Substitutions in a minibinder against a Trichuris K Homology domain-containing protein

This site on a K Homology domain-containing protein from Trichuris posed a problem of mixed chemistry. Exposed tryptophans and aliphatic side chains lay among lysines, arginines and amides, so a binder had to cover greasy surface without stranding polar groups. All structures and binding changes described here were predicted by a computational model, and none was observed in an experiment.

Target sequence: MPVKKEVQIGEKRFSLPGDEVGMATENSKLGPGLGVTKMVLTSQRCGIVKQRGKWVWLDYLEKRYVPNVGDQVVGQVTHKISDGWRVEVGCAALVNLPYMSFENATKRFRPNVQIGDLVYGKIVETVEAEMSCIGHNYGVLPSGGNILRLAPGDARRLLLHYNVVAETIGKKFASEITCGVNGWVYIKAAEHKQMIIIANAIQRSLLASNDEMATVINSVIRAQ

Starting binder, a helical design of 83 residues: MDLKEKHEALLESAKKRDPMMYAFFSLQEEAIEAYRNGEISYEELRERLYDAVELASKLFDSEFPEEVLEIFEEYEDELEEQQ

At the start, binder helix 2 lay against target His192, Lys193 and Ile196, helix 3 against target Leu148 and Ala199 through Arg204, and helix 4 against target Trp55 and Trp57. Each variant was made from the template, the best design up to that point, and compared with it.

With Y50Q, L69Q and E73F, predicted affinity was about unchanged, and the template stayed. Binder Phe73 covered both target tryptophans and Gln69 hydrogen-bonded to target Trp57. However, position 50 left target Trp55, and binder Glu76 lost its salt bridge to target Lys29, so gains and losses may have cancelled.

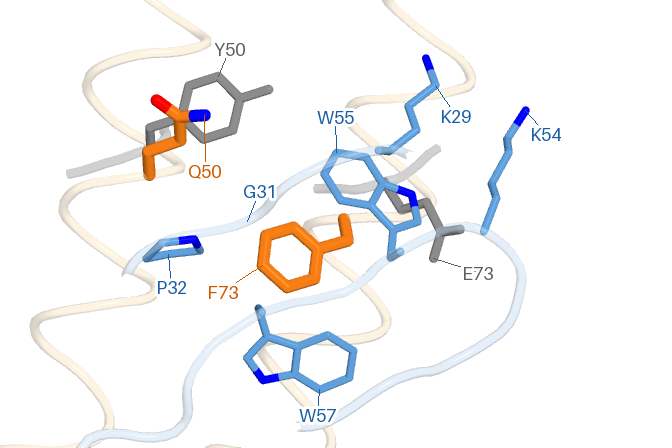
E73F and Y50Q near target Pro32, Trp55 and Trp57, with old side chains gray, new ones orange and target residues blue. In every panel, a dashed line is a polar contact in that particular model; the text follows the consensus of the predictions, so the two can differ.

The M20Q, E30Y and Y50F variant scored far below the template and could not be placed reliably. Binder Met20 had nestled among target Asn146, His192, Met195 and Ile196, Glu30 had paired with target Lys193, and Tyr50 had touched target Trp55. A polar amide in the methionine's largely nonpolar niche and the missing charge were both plausible costs.

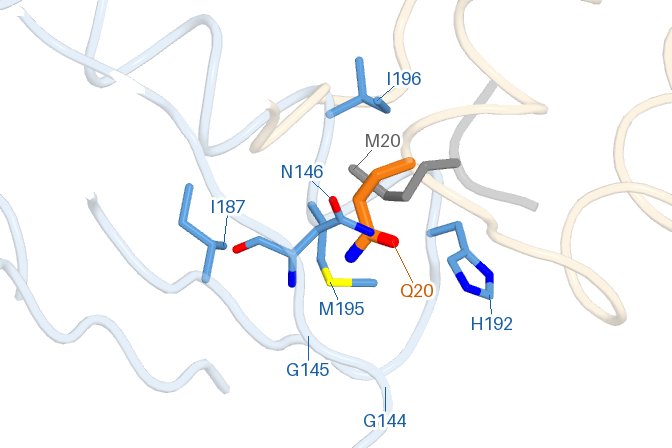
M20Q laid onto the earlier pose, with target Asn146, His192, Met195 and Ile196.

E8Q, E73F and E76I were predicted to stabilize the complex, and this variant became the template. Binder Glu73 had rested against target Lys54 and Trp55, whereas Phe73 spread across Gly31, Pro32, Trp55 and Trp57. Binder Ile76 traded the salt bridge with target Lys29 for contact with Trp55, and position 8 stayed outside the interface. Nonpolar cover probably suited these rings better than carboxylates did.

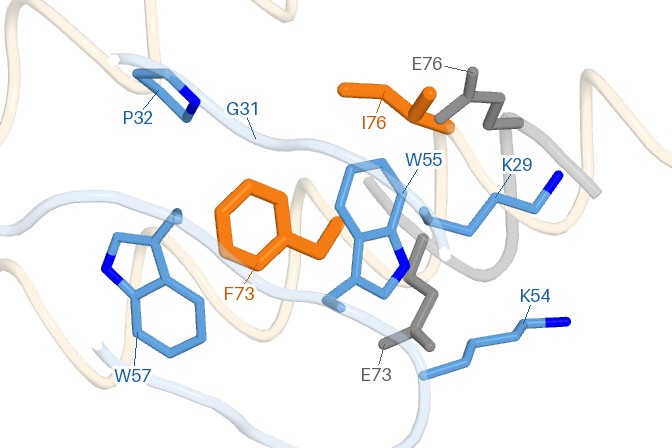
E73F and E76I beside target Lys29, Pro32, Trp55 and Trp57.

For M20P, L69F and E70I, predicted affinity was lower. Binder Pro20 kept target Asn146 and His192 but no longer reached Met195 or Ile196. Binder Phe69 lost target Trp57, while Ile70 gained it at the expense of a salt bridge to target Arg52. The emptier niche and the lost ion pair may both have mattered.

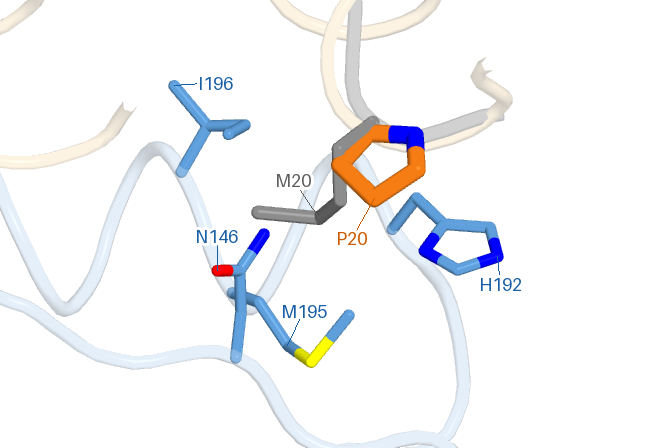
M20P with target Asn146, His192, Met195 and Ile196.

The variant carrying A23L, F24E and E70Q was expected to be a much weaker binder, and its position on the target was uncertain. Binder Ala23 had sat against target His192 and Lys193, and Phe24 against target Ile196. Leucine might have crowded the first spot, and glutamate seemed a poor partner for isoleucine. Binder Gln70 also lacked the charge that had paired with target Arg52.

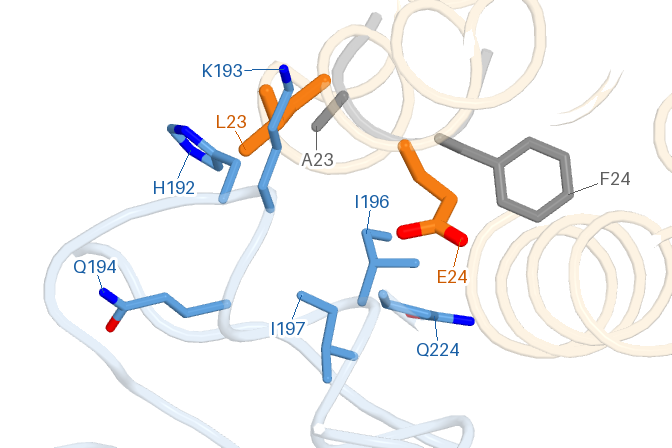
A23L and F24E laid onto the earlier pose, near target His192, Lys193 and Ile196.

F24Y, L59M and E70K were predicted to be harmless together, but were not kept. Binder Met59 retained leucine's contacts with target Leu148 and Ala199 and added Ile196, which binder Tyr24 now only grazed. Binder Lys70 still touched target Arg52 without a salt bridge, suggesting that this pairing was either dispensable or compensated.

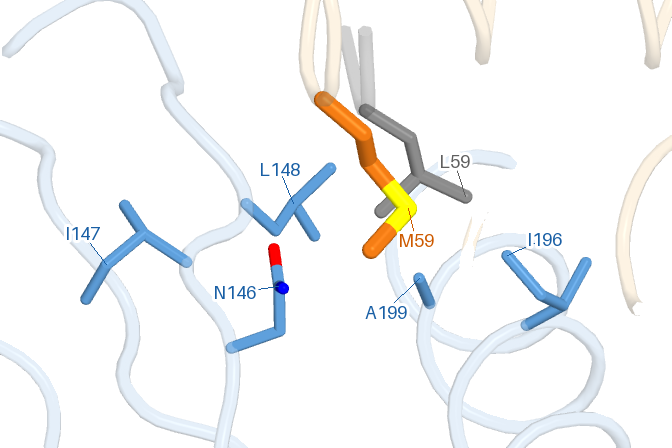
L59M among target Leu148, Ile196 and Ala199.

D51G, E54R and E80M were predicted to destabilize the complex. The binder's Asp51, Glu54 and Glu80 had formed salt bridges with target Arg204, Arg45 and Lys29, respectively, and their replacements made little or no contact. Stripping several acids from opposite a basic surface was the likely cost.

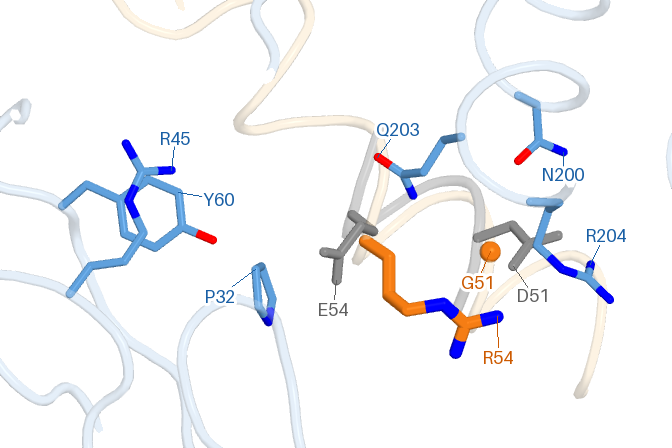
E54R and D51G near target Arg45, Gln203 and Arg204.

I76V scored about level with the template, which kept isoleucine. The shorter valine lost target Trp55, while binder Tyr50 gained contact with target Gly31 and a hydrogen bond to the backbone of target Leu30. Packing from position 76 therefore seemed minor or replaceable.

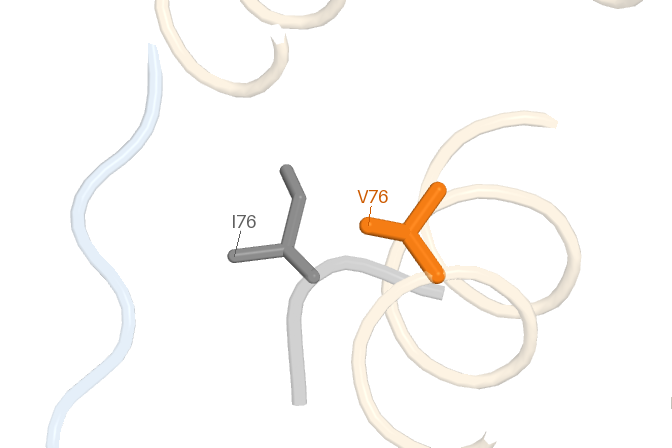
I76V, with the old binder laid onto the new pose and no target residue close enough to draw.

With E54T, S57Q and L69Q, predicted affinity was higher, and all three were carried forward. Binder Thr54 gave up glutamate's salt bridge to target Arg45 but touched Pro32 and hydrogen-bonded to Gln203. Binder Gln57 brushed target Leu58 through Tyr60, where serine had made no lasting contact. Binder Gln69 kept leucine's packing against target Trp57 and added a hydrogen bond. These polar contacts may have helped, although L69Q had also appeared in a neutral combination.

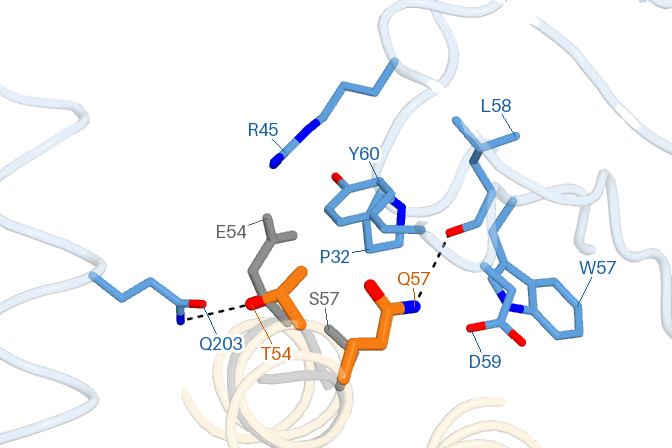
E54T and S57Q with target Pro32, Arg45, Tyr60 and Gln203.

F24I, R48F and K58L were predicted to be very harmful. Binder Ile24 still met target Ile196, but Phe48 could not reproduce arginine's hydrogen bond to the backbone of target Ala223. Binder Leu58 kept the main-chain bond to target Arg149 while losing lysine's hydrogen bond to Gln203, a residue that binder Thr54 and Leu55 also released. Loss of polar anchoring was a reasonable explanation.

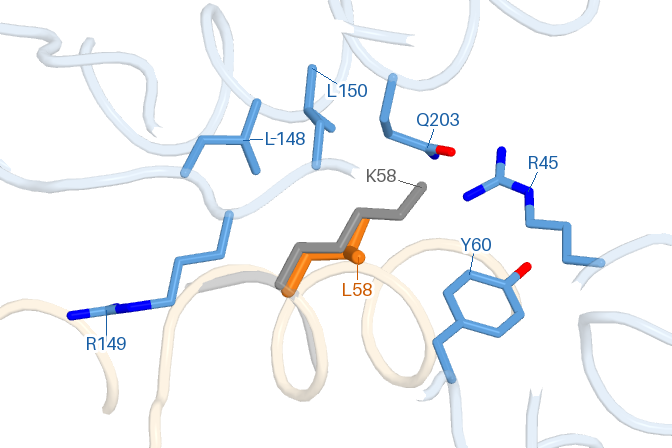
K58L beside target Tyr60, Leu148, Arg149 and Gln203.

The D51S, L59R and E70Q variant scored far below the template. Binder Arg59 reached target Asn146 but abandoned Leu148 and Ala199, a nonpolar patch that had accommodated leucine and methionine and probably disfavored a charge. Binder Ser51 and Gln70 also forfeited salt bridges to target Arg204 and Arg52, so the cause could not be isolated.

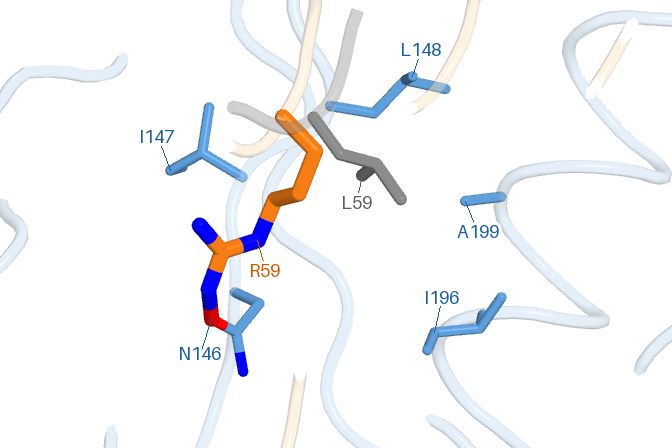
L59R near target Asn146, Leu148 and Ala199.

V53I alone was expected to give a stronger binder, and it entered the template. Binder Val53 had packed against target Pro32, whereas the larger isoleucine only skimmed it. The contacts did not explain the gain.

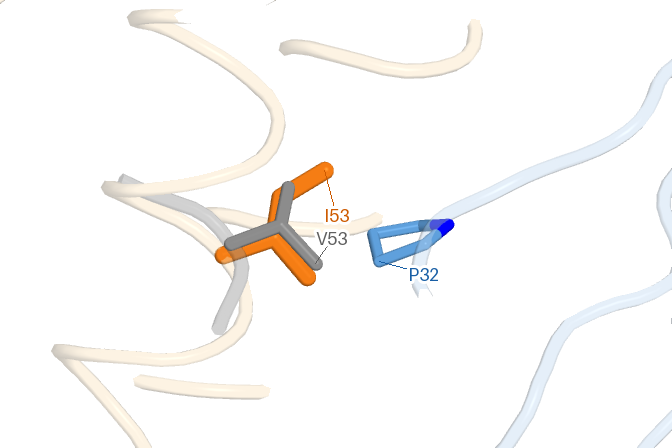
V53I beside target Pro32.

T54Y, L55T and Q69Y left predicted affinity much lower. Binder Tyr54 hydrogen-bonded to target Arg45 in place of Gln203, and binder Lys58 lost its bond to Gln203 too. Binder Thr55 gained a hydrogen bond to target Asn200 but lacked leucine's contact with Gln203, while binder Tyr69 left target Trp57. The new bonds apparently could not repay these losses.

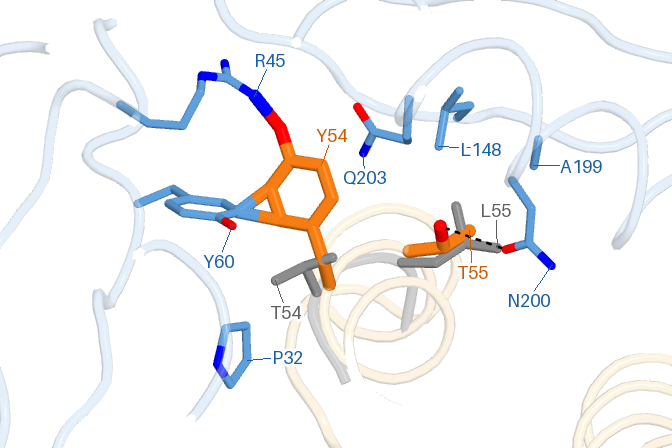
L55T and T54Y with target Arg45, Ala199, Asn200 and Gln203.

R48Y by itself was predicted to destabilize the complex severely. Tyrosine hydrogen-bonded to target Gln224, replacing arginine's bond to the backbone of target Ala223. Arginine's reach, charge or backbone bond thus appeared important, which could also account for much of the decline in the R48F variant.

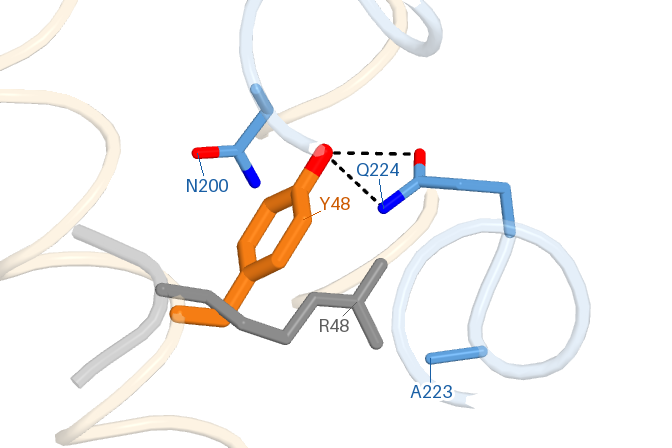
R48Y near target Asn200, Ala223 and Gln224.

Together, Y50N, K58L and S62R scored below the template. Binder Asn50 touched target Gly31 and Pro32 but lost the bond to the Leu30 backbone, and binder position 62 remained out of contact. With leucine at 58, the hydrogen bonds from binder positions 54 and 58 to target Gln203 again disappeared, suggesting that lysine supported this network.

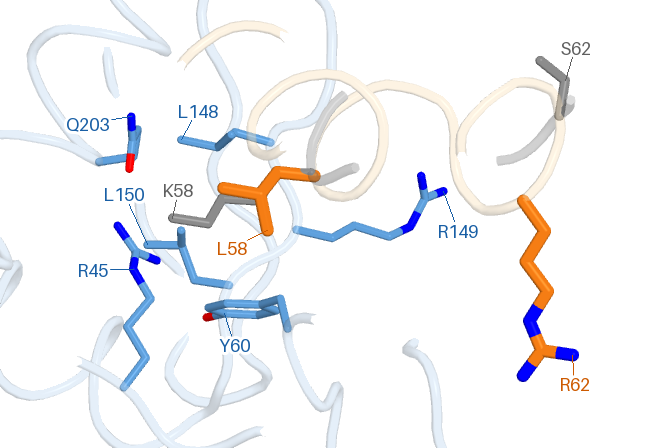
K58L and S62R with target Tyr60, Leu148, Arg149 and Gln203.

The M20Y, R48I and F73S variant was expected to bind far more weakly, and no dependable bound arrangement emerged. Tyrosine may have been too bulky for the niche of binder Met20, isoleucine's side chain could not hydrogen-bond to target Ala223, and serine offered little cover for target Pro32, Trp55 and Trp57. Any of these could have contributed.

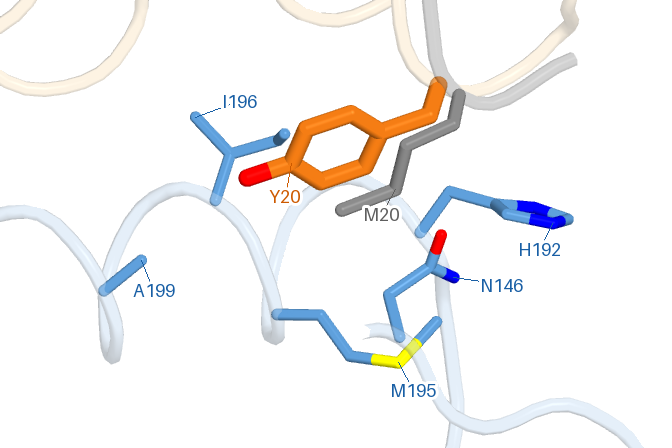
M20Y laid onto the earlier pose, among target Asn146, His192, Met195 and Ile196.

Y50W was predicted to be harmful. The indole lay against target Gly31, Pro32, Trp55 and Trp57, but tyrosine's hydrogen bond to the backbone of target Leu30 was gone. In this template, broader packing apparently did not make up for the hydroxyl.

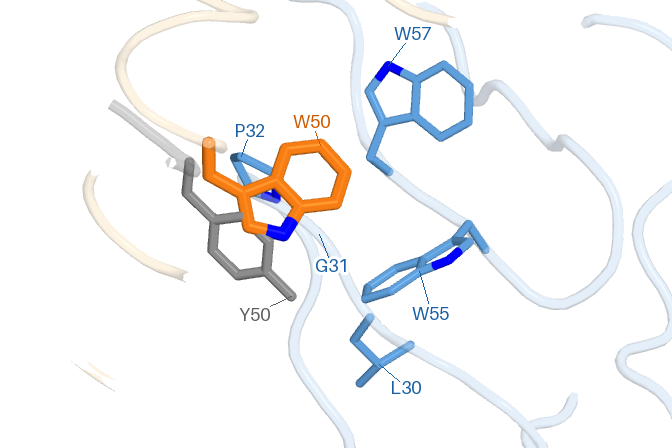
Y50W beside target Leu30, Gly31, Pro32, Trp55 and Trp57.

The best design overall was the V53I variant, which also carried E8Q, E54T, S57Q, L69Q, E73F and E76I. It scored far above the starting binder, and its interface was predicted with confidence.

Final sequence: MDLKEKHQALLESAKKRDPMMYAFFSLQEEAIEAYRNGEISYEELRERLYDAITLAQKLFDSEFPEEVQEIFFEYIDELEEQQ

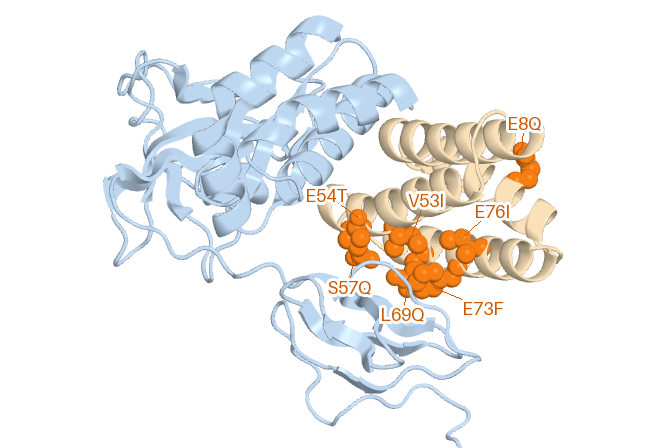
The whole final complex, with the target pale blue, the binder pale orange and side chains that differ from the start as orange spheres.

The predictions favored nonpolar cover on two parts of the target. Binder Met20, Ala23, Phe24, Leu27, Leu55 and Leu59 covered the region around target Leu148, His192, Ile196 and Ala199, with Tyr24 and Met59 tolerated together. Binder Phe73 covered target Pro32, Trp55 and Trp57, accompanied by a hydrogen-bonding Gln69 and either isoleucine or valine at 76. Isoleucine was preferred to valine at binder position 53.

Around these patches, the predictions favored specific polar partners. Binder Arg48, reaching the backbone of target Ala223, had the clearest support, and binder Tyr50 was preferred to tryptophan beside target Leu30. Combined substitutions also pointed to binder Thr54 and Lys58 for target Gln203, and to an acid at binder position 51 for target Arg204. The choices to avoid, judged mostly from combined changes, were replacing binder Met20 or Arg48, putting charge at 24 or 59, removing several acids that faced basic residues, and trading a well-placed hydrogen bond for a larger ring.